The target is an anti-sigma factor antagonist from Lachnospiraceae.

Target sequence: MEYELNGVNLIVHLPGELDHHSVRTLPQDIELLFGEYEIRRIIFDFSAVTFMDSSGIGAVLGRYKRMCERDGDITLYGMNRRTRKLLEMAGVGKLAAMYEKKEEALKR

Starting binder: PSKEEIKKILEELKELLEELKEEKEDVDEAYKIFLKFIVLKSGDDDEFMEKFVEKAAEFKDLIVRYFVNDDPSALEEILEILEEIA

Folding the sequences together gives this model.
């Protein structure tokens, strides 16, 4: 899992499998980055994701709570058709905007 | 969270959903408010959120039953499932 800073945006490049194992350190990594950088938006890059389960989706939703506490938001981009459907079925689209491309997720 | 904290959260949720129903809130907006309540109360509990997401389609169906079909047992089922997975 790779992290990229772009202004006040933290881009999280998700791995091919988004599951309990791959998200294990996500909360801790993001908290360290909050201490070093001014972050107002987390942007999850789903472009590499080919599999995800309820643990992976739950961890993304947990970042929604954290960003609300910081008066920030979350956006997503790069989902394929199946990944988008799973996220919409889990309700993620009600809480976080989902885009096709990185440039759309970066806009205000 | 203790059993007392869980019970209090469920009572708050019950009151919230009853108020939205009484106000005749749109079902799509009610579902969004429900999701937001759950995530804001419990989003940092990884095990709970995993189980909640596993039941997401069921919760959506129950919200529709409660708000659209006027089925009061749907609210009881929502609370029961949440208590079970907490």

All structures and binding effects described here are predicted by computation, not measured.

The first mutant combines Y31A, V39I, L40D and V53I, and is computed to be highly unfavorable. It has no reliable placement on the target, so only the old contacts can guide us. In the baseline, the best design so far, binder helix 2 sets Tyr31 against target Lys94, Val39 against target Leu61, Tyr64, Lys65 and Leu95, and Leu40 against target Cys68. In helix 3, Val53 meets target Ser54 and Ile57. Removing a ring, adding a charge and enlarging both valines may disturb too much nonpolar contact at once.

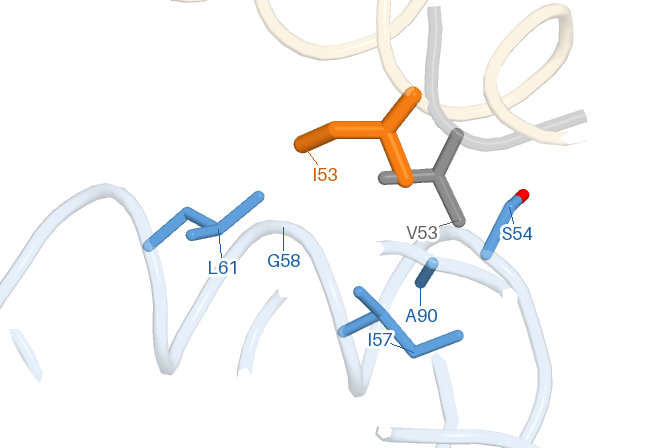
V53I near target Ser54, Ile57 and Leu61, with the old side chain gray, the new one orange and target residues blue. The close-ups each come from a single predicted structure, whose polar contacts are dashed; a bond that most other predictions lack is treated as absent in the text.

With L40F, E50V, E54R and A57L, the binder is expected to be much weaker, and its position is again uncertain. In the baseline, binder Glu50 and Glu54 hydrogen-bond to target Ser55 and Ser54, respectively. Valine cannot make such a side-chain bond and arginine reverses the charge, while the extra bulk at 40 and 57 may also matter.

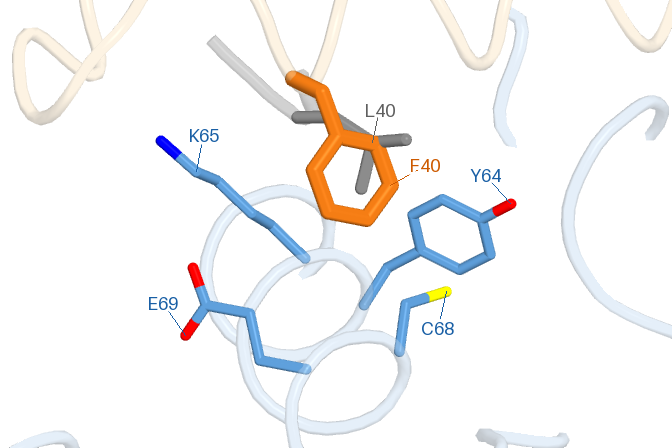
L40F near target Tyr64, Lys65, Cys68 and Glu69.

The pair E50M and A56T is predicted to be deleterious. Binder Met50 still touches target Ser54 and Ser55 but loses the hydrogen bond. Thr56 keeps alanine's contact with target Ala90 and adds a bond to the backbone of target Met89. Meanwhile, binder Tyr31 leaves target Lys94, and Leu40 loses its backbone bond to target Lys65, suggesting that changes in helix 3 can unsettle helix 2.

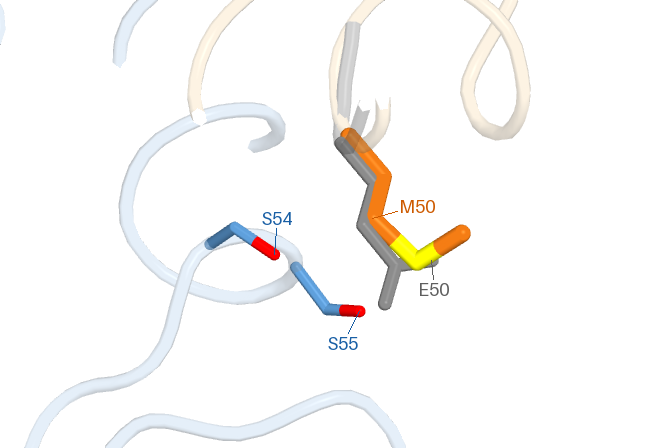
E50M beside target Ser54 and Ser55.

Combining L40Y with E50Q is computed to be unfavorable. Binder Gln50 preserves the glutamate's contacts, and Lys36 gains one with target Tyr64. Tyr40 still meets target Cys68, but the backbone bond to target Lys65 is gone. That loss is a plausible cause, although the missing charge at 50 could contribute.

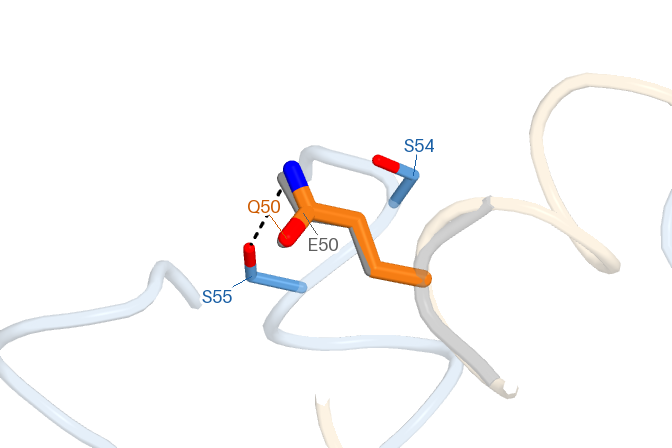
E50Q beside target Ser54 and Ser55.

K36H, V39L, G43D and A56R together are predicted to be strongly deleterious, and no dependable complex emerges. Binder Val39 is closely surrounded in the baseline, Ala56 rests on target Ala90, and the loop residue Gly43 grazes target Gly62 and Lys65. Larger side chains could crowd any of these sites.

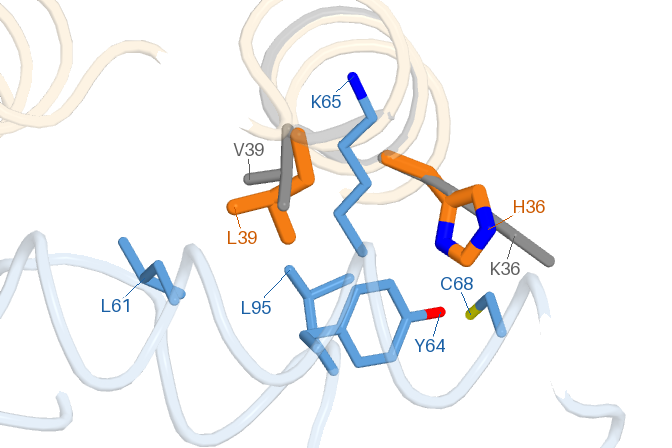
V39L and K36H, laid onto the baseline pose, near target Leu61, Tyr64, Lys65 and Leu95.

A mutant carrying K36Y and V39L is expected to be a far weaker binder. It also cannot be placed with confidence. Leucine may overfill the space Val39 occupies, but both V39L mutants also put a ring at binder position 36, beside target Tyr64 and Leu95, so either change could be responsible.

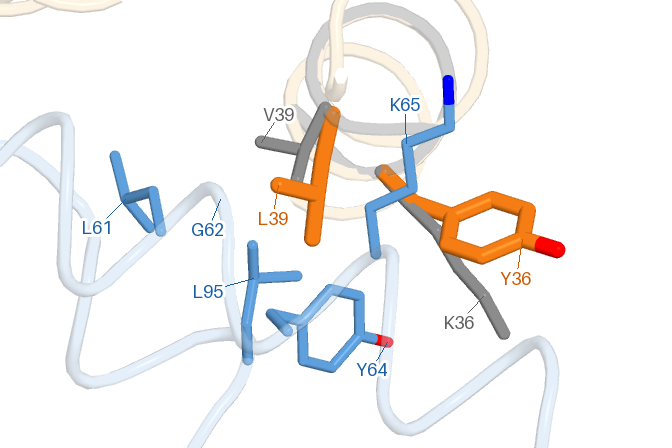
V39L and K36Y, laid onto the baseline pose, near target Leu61, Tyr64 and Leu95.

The pair E50A and A56S is predicted to be beneficial, and becomes the baseline. Binder Ala50 gives up target Ser55 and instead touches target Ser54, hydrogen-bonding to it through the backbone. Ser56 only brushes target Met89 and Ala90. Elsewhere, binder Lys36 settles against target Tyr64 and Leu95, and Lys60 bonds to the backbone of target Glu88, though Leu35 loses target Lys94. A short side chain at 50 may let the helix seat better, but the two mutations share the credit.

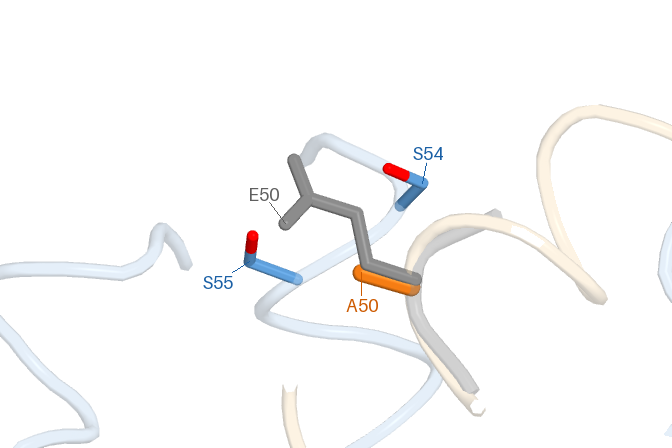
E50A beside target Ser54 and Ser55.

Introducing D28M, K32R, K36R and D44E is computed to be very unfavorable, leaving the binding mode unresolved. Three of these mutations preserve charge, yet all three alter a contact: binder Lys32 with target Lys94, Lys36 with target Tyr64 and Leu95, and Asp44 in a salt bridge with target Lys65. Length and shape probably matter here as well as charge.

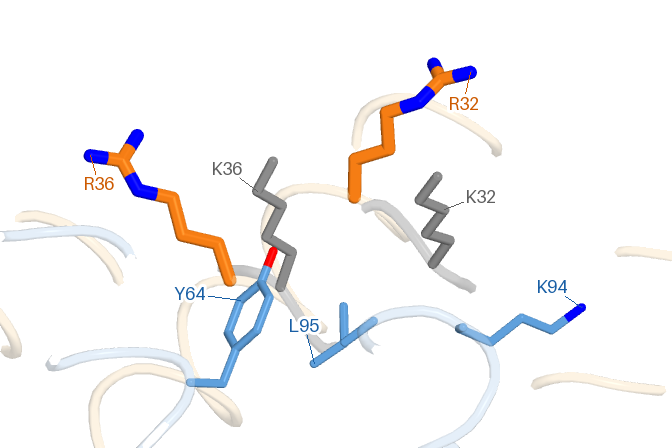
K32R and K36R, laid onto the baseline pose, near target Tyr64, Lys94 and Leu95.

Y31F, V39H, L40R and E54Q are expected to make a much weaker binder. Without a trustworthy pose, the cause is open. Histidine brings a polar ring to where binder Val39 meets target Leu61 and Leu95, and Arg40 adds positive charge near target Lys65. The subtler changes at 31 and 54 cannot be judged separately.

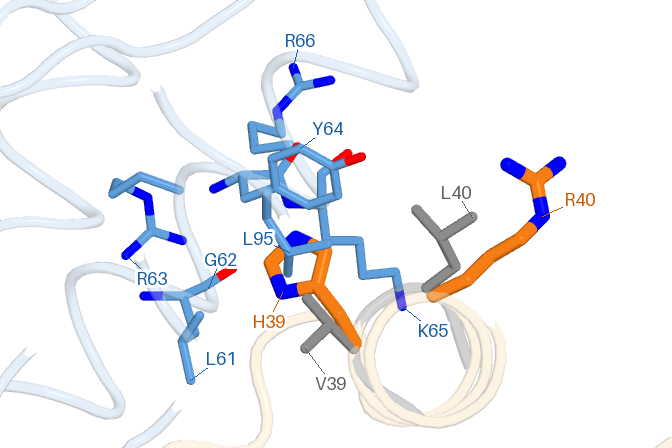
L40R and V39H, laid onto the baseline pose, near target Leu61, Tyr64, Lys65 and Leu95.

The mutant with D26S and S42A is predicted to be neutral, and is not kept. Binder loop position 26 makes no lasting target contact either way, and position 42, in helix 2, only skims target Lys65 with or without its hydroxyl.

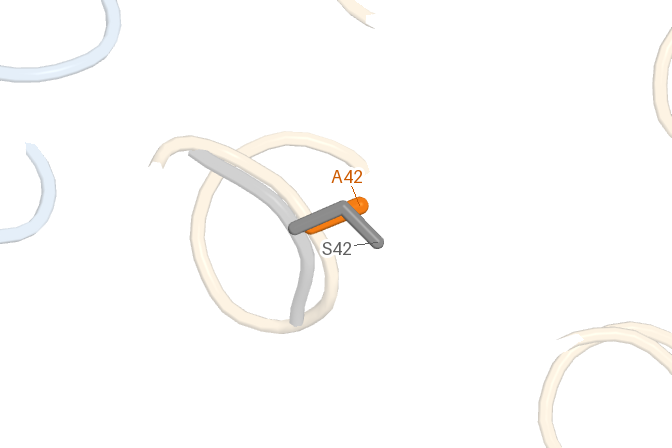
S42A, with no target residue close enough to be drawn.

Together, K32A, L40A, D46E and V53I are computed to be unfavorable. Binder Ile53 reaches an additional target residue, Leu61, and Ala32 still meets target Lys94, but Ala40 no longer reaches target Cys68. Binder Tyr31, Lys36 and Lys60 also lose contacts with target Lys94, Tyr64 and Glu88, respectively. These losses appear to outweigh the gains.

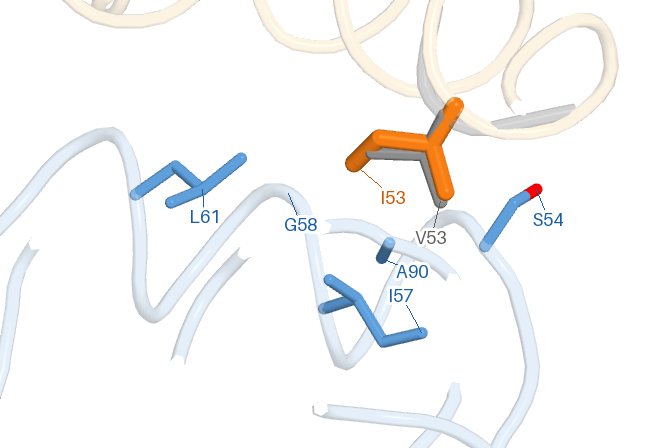
V53I near target Ser54, Ile57 and Leu61.

For A57V with R65K, the predicted effect is neutral, so the baseline stands. Binder Val57 just reaches target Met89, and binder position 65 stays out of contact. Binder Lys60 loses its bonds to the backbone of target Glu88 and Met89 at no evident cost, which suggests they are dispensable.

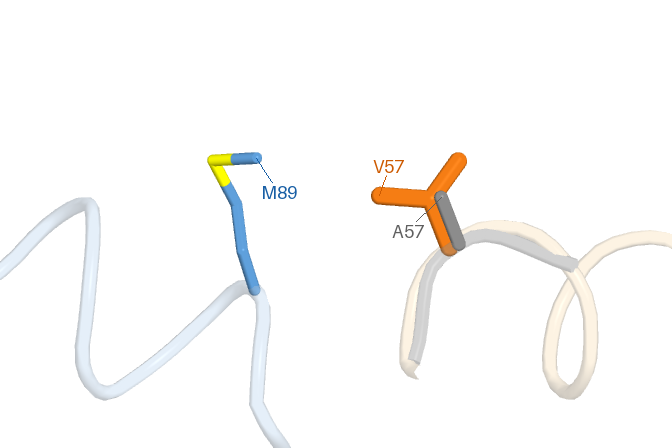
A57V beside target Met89.

Making V27A, A50E, K60G and R65D is predicted to be severely deleterious, with no well-defined complex. Glutamate returns to the site where binder Ala50 approaches target Ser54, but the starting design docks with glutamate there, so this is an incomplete explanation. Gly60 removes a contacting side chain and may also loosen helix 3.

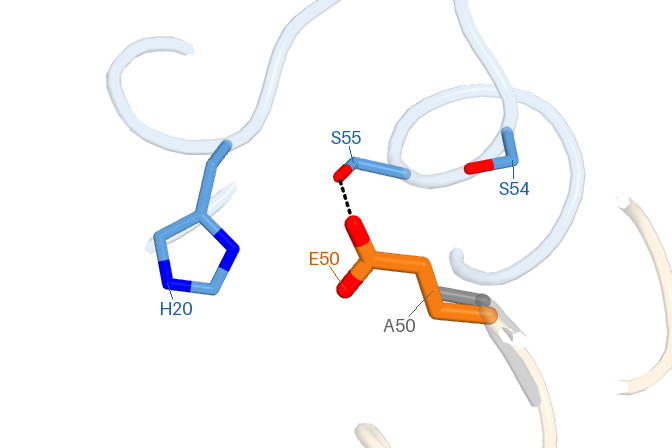
A50E near target His20, Ser54 and Ser55.

The combination D28T, Y31F, L35M and V53D is computed to be highly unfavorable. Its placement is unreliable. Aspartate puts a charge where binder Val53 meets the nonpolar target Ile57, which is likely costly. Replacing binder Leu35, against target Gly91 and Leu95, and neighboring Tyr31 may add to the penalty.

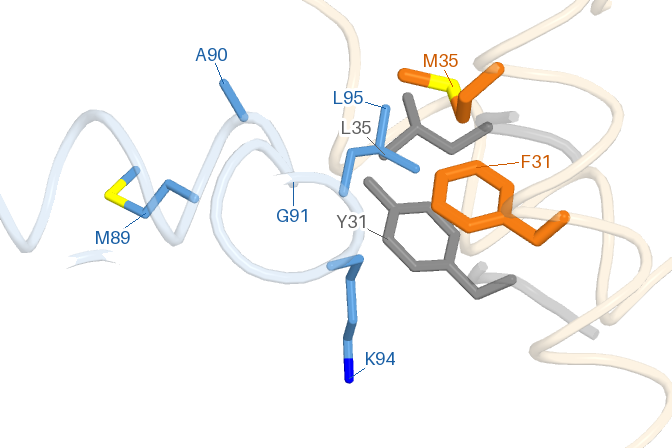
L35M and Y31F, laid onto the baseline pose, near target Gly91, Lys94 and Leu95.

With P1M, K21A, D46P and E54D, the design is expected to be a stronger binder, and all four mutations enter the baseline. Only binder position 54 contacts the target, and the shorter aspartate keeps the hydrogen bond to target Ser54. Pro46 might steady the start of helix 3, and Ala21 might favor helix 1. The contacts do not explain the gain: binder Lys60 loses its bonds, and Asp44 moves close to the like-charged target Glu69.

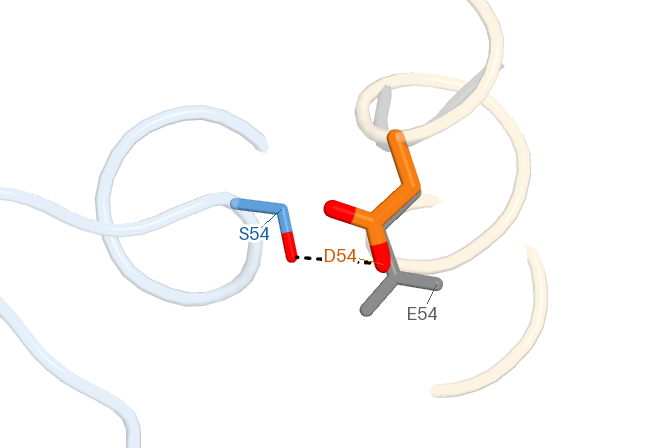
E54D beside target Ser54.

Pairing E11K with A57V is predicted to be neutral, and neither is retained. The charge reversal lies in binder helix 1, away from the target, while Val57 again makes only glancing contact with target Met89.

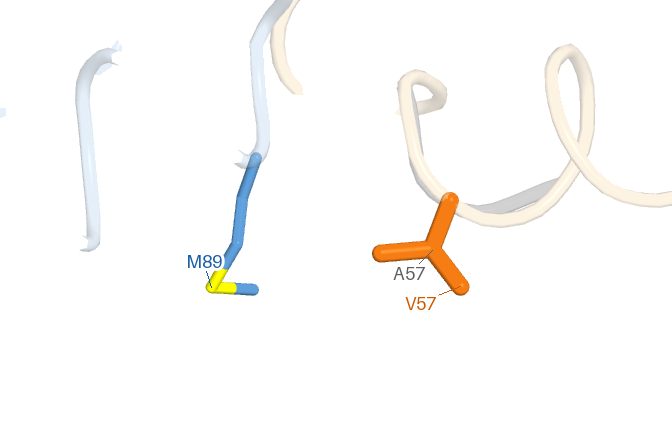
A57V next to target Met89.

K36L, V39T, D54N and S56L are computed to be strongly unfavorable as a set, and yield no credible pose. Threonine matches the shape of binder Val39 but brings a hydroxyl toward target Leu61. Leu36 is shorter than the lysine lying along target Tyr64 and Leu95, Asn54 removes a charge beside target Ser54, and Leu56 may crowd target Met89 and Ala90.

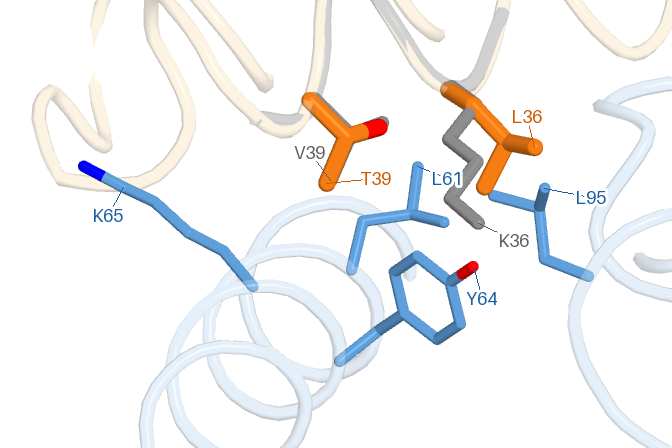
K36L and V39T, laid onto the baseline pose, near target Leu61, Tyr64, Lys65 and Leu95.

A binder bearing Y31G and K60L is expected to be far weaker. Binder Tyr31 covers target Gly91 and Lys94 in the baseline, whereas glycine scarcely reaches Lys94 and may destabilize helix 2. Binder Leu60 and Leu35 now touch that lysine, but Lys36 loses target Tyr64 and Leu95. The new contacts apparently cannot replace the old ones.

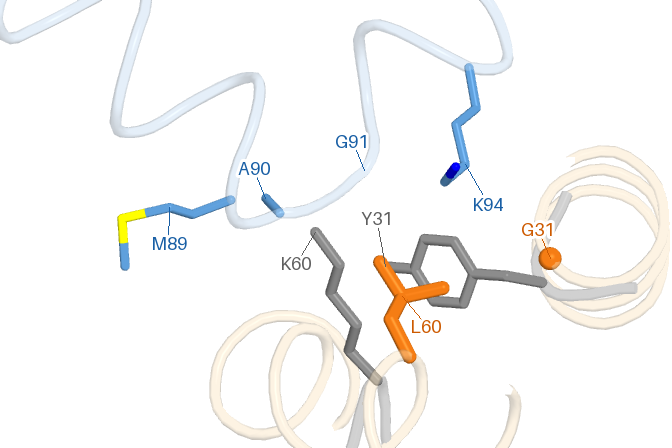
Y31G and K60L near target Met89, Ala90, Gly91 and Lys94.

The best design carries P1M, K21A, D46P, E50A, E54D and A56S. It is predicted to bind far better than the starting design, with a confidently modelled interface.

Final binder: MSKEEIKKILEELKELLEELAEEKEDVDEAYKIFLKFIVLKSGDDPEFMAKFVDKSAEFKDLIVRYFVNDDPSALEEILEILEEIA

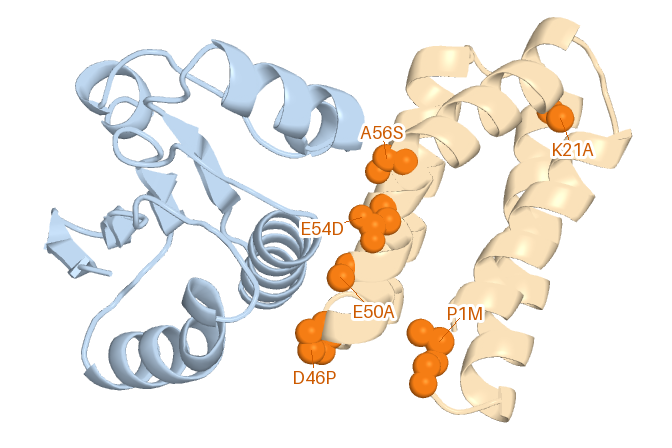
The final complex, with the target pale blue, the binder pale orange and side chains that differ from the start as orange spheres.

The predictions favor keeping the contact face of binder helix 2: Tyr31 and Lys32 at target Lys94, Leu35 at target Gly91 and Leu95, the long chain of Lys36 along target Tyr64 and Leu95, compact nonpolar Val39 at target Leu61 and Lys65, and Leu40 at target Lys65 and Cys68. In the following loop, Asp44 supplies a negative charge for target Lys65.

On binder helix 3, they favor nonpolar Met49 and Val53 against target Leu61 and Ile57, respectively, small residues at 50 and 56, and a short acidic residue at 54 to hydrogen-bond with target Ser54. They disfavor losing the ring at 31, resizing 39 or 40, adding polarity at 39, 40 or 53, and adding bulk at 56. Because every mutant changes several residues, these preferences are inferred from combinations, and none is established for a single position.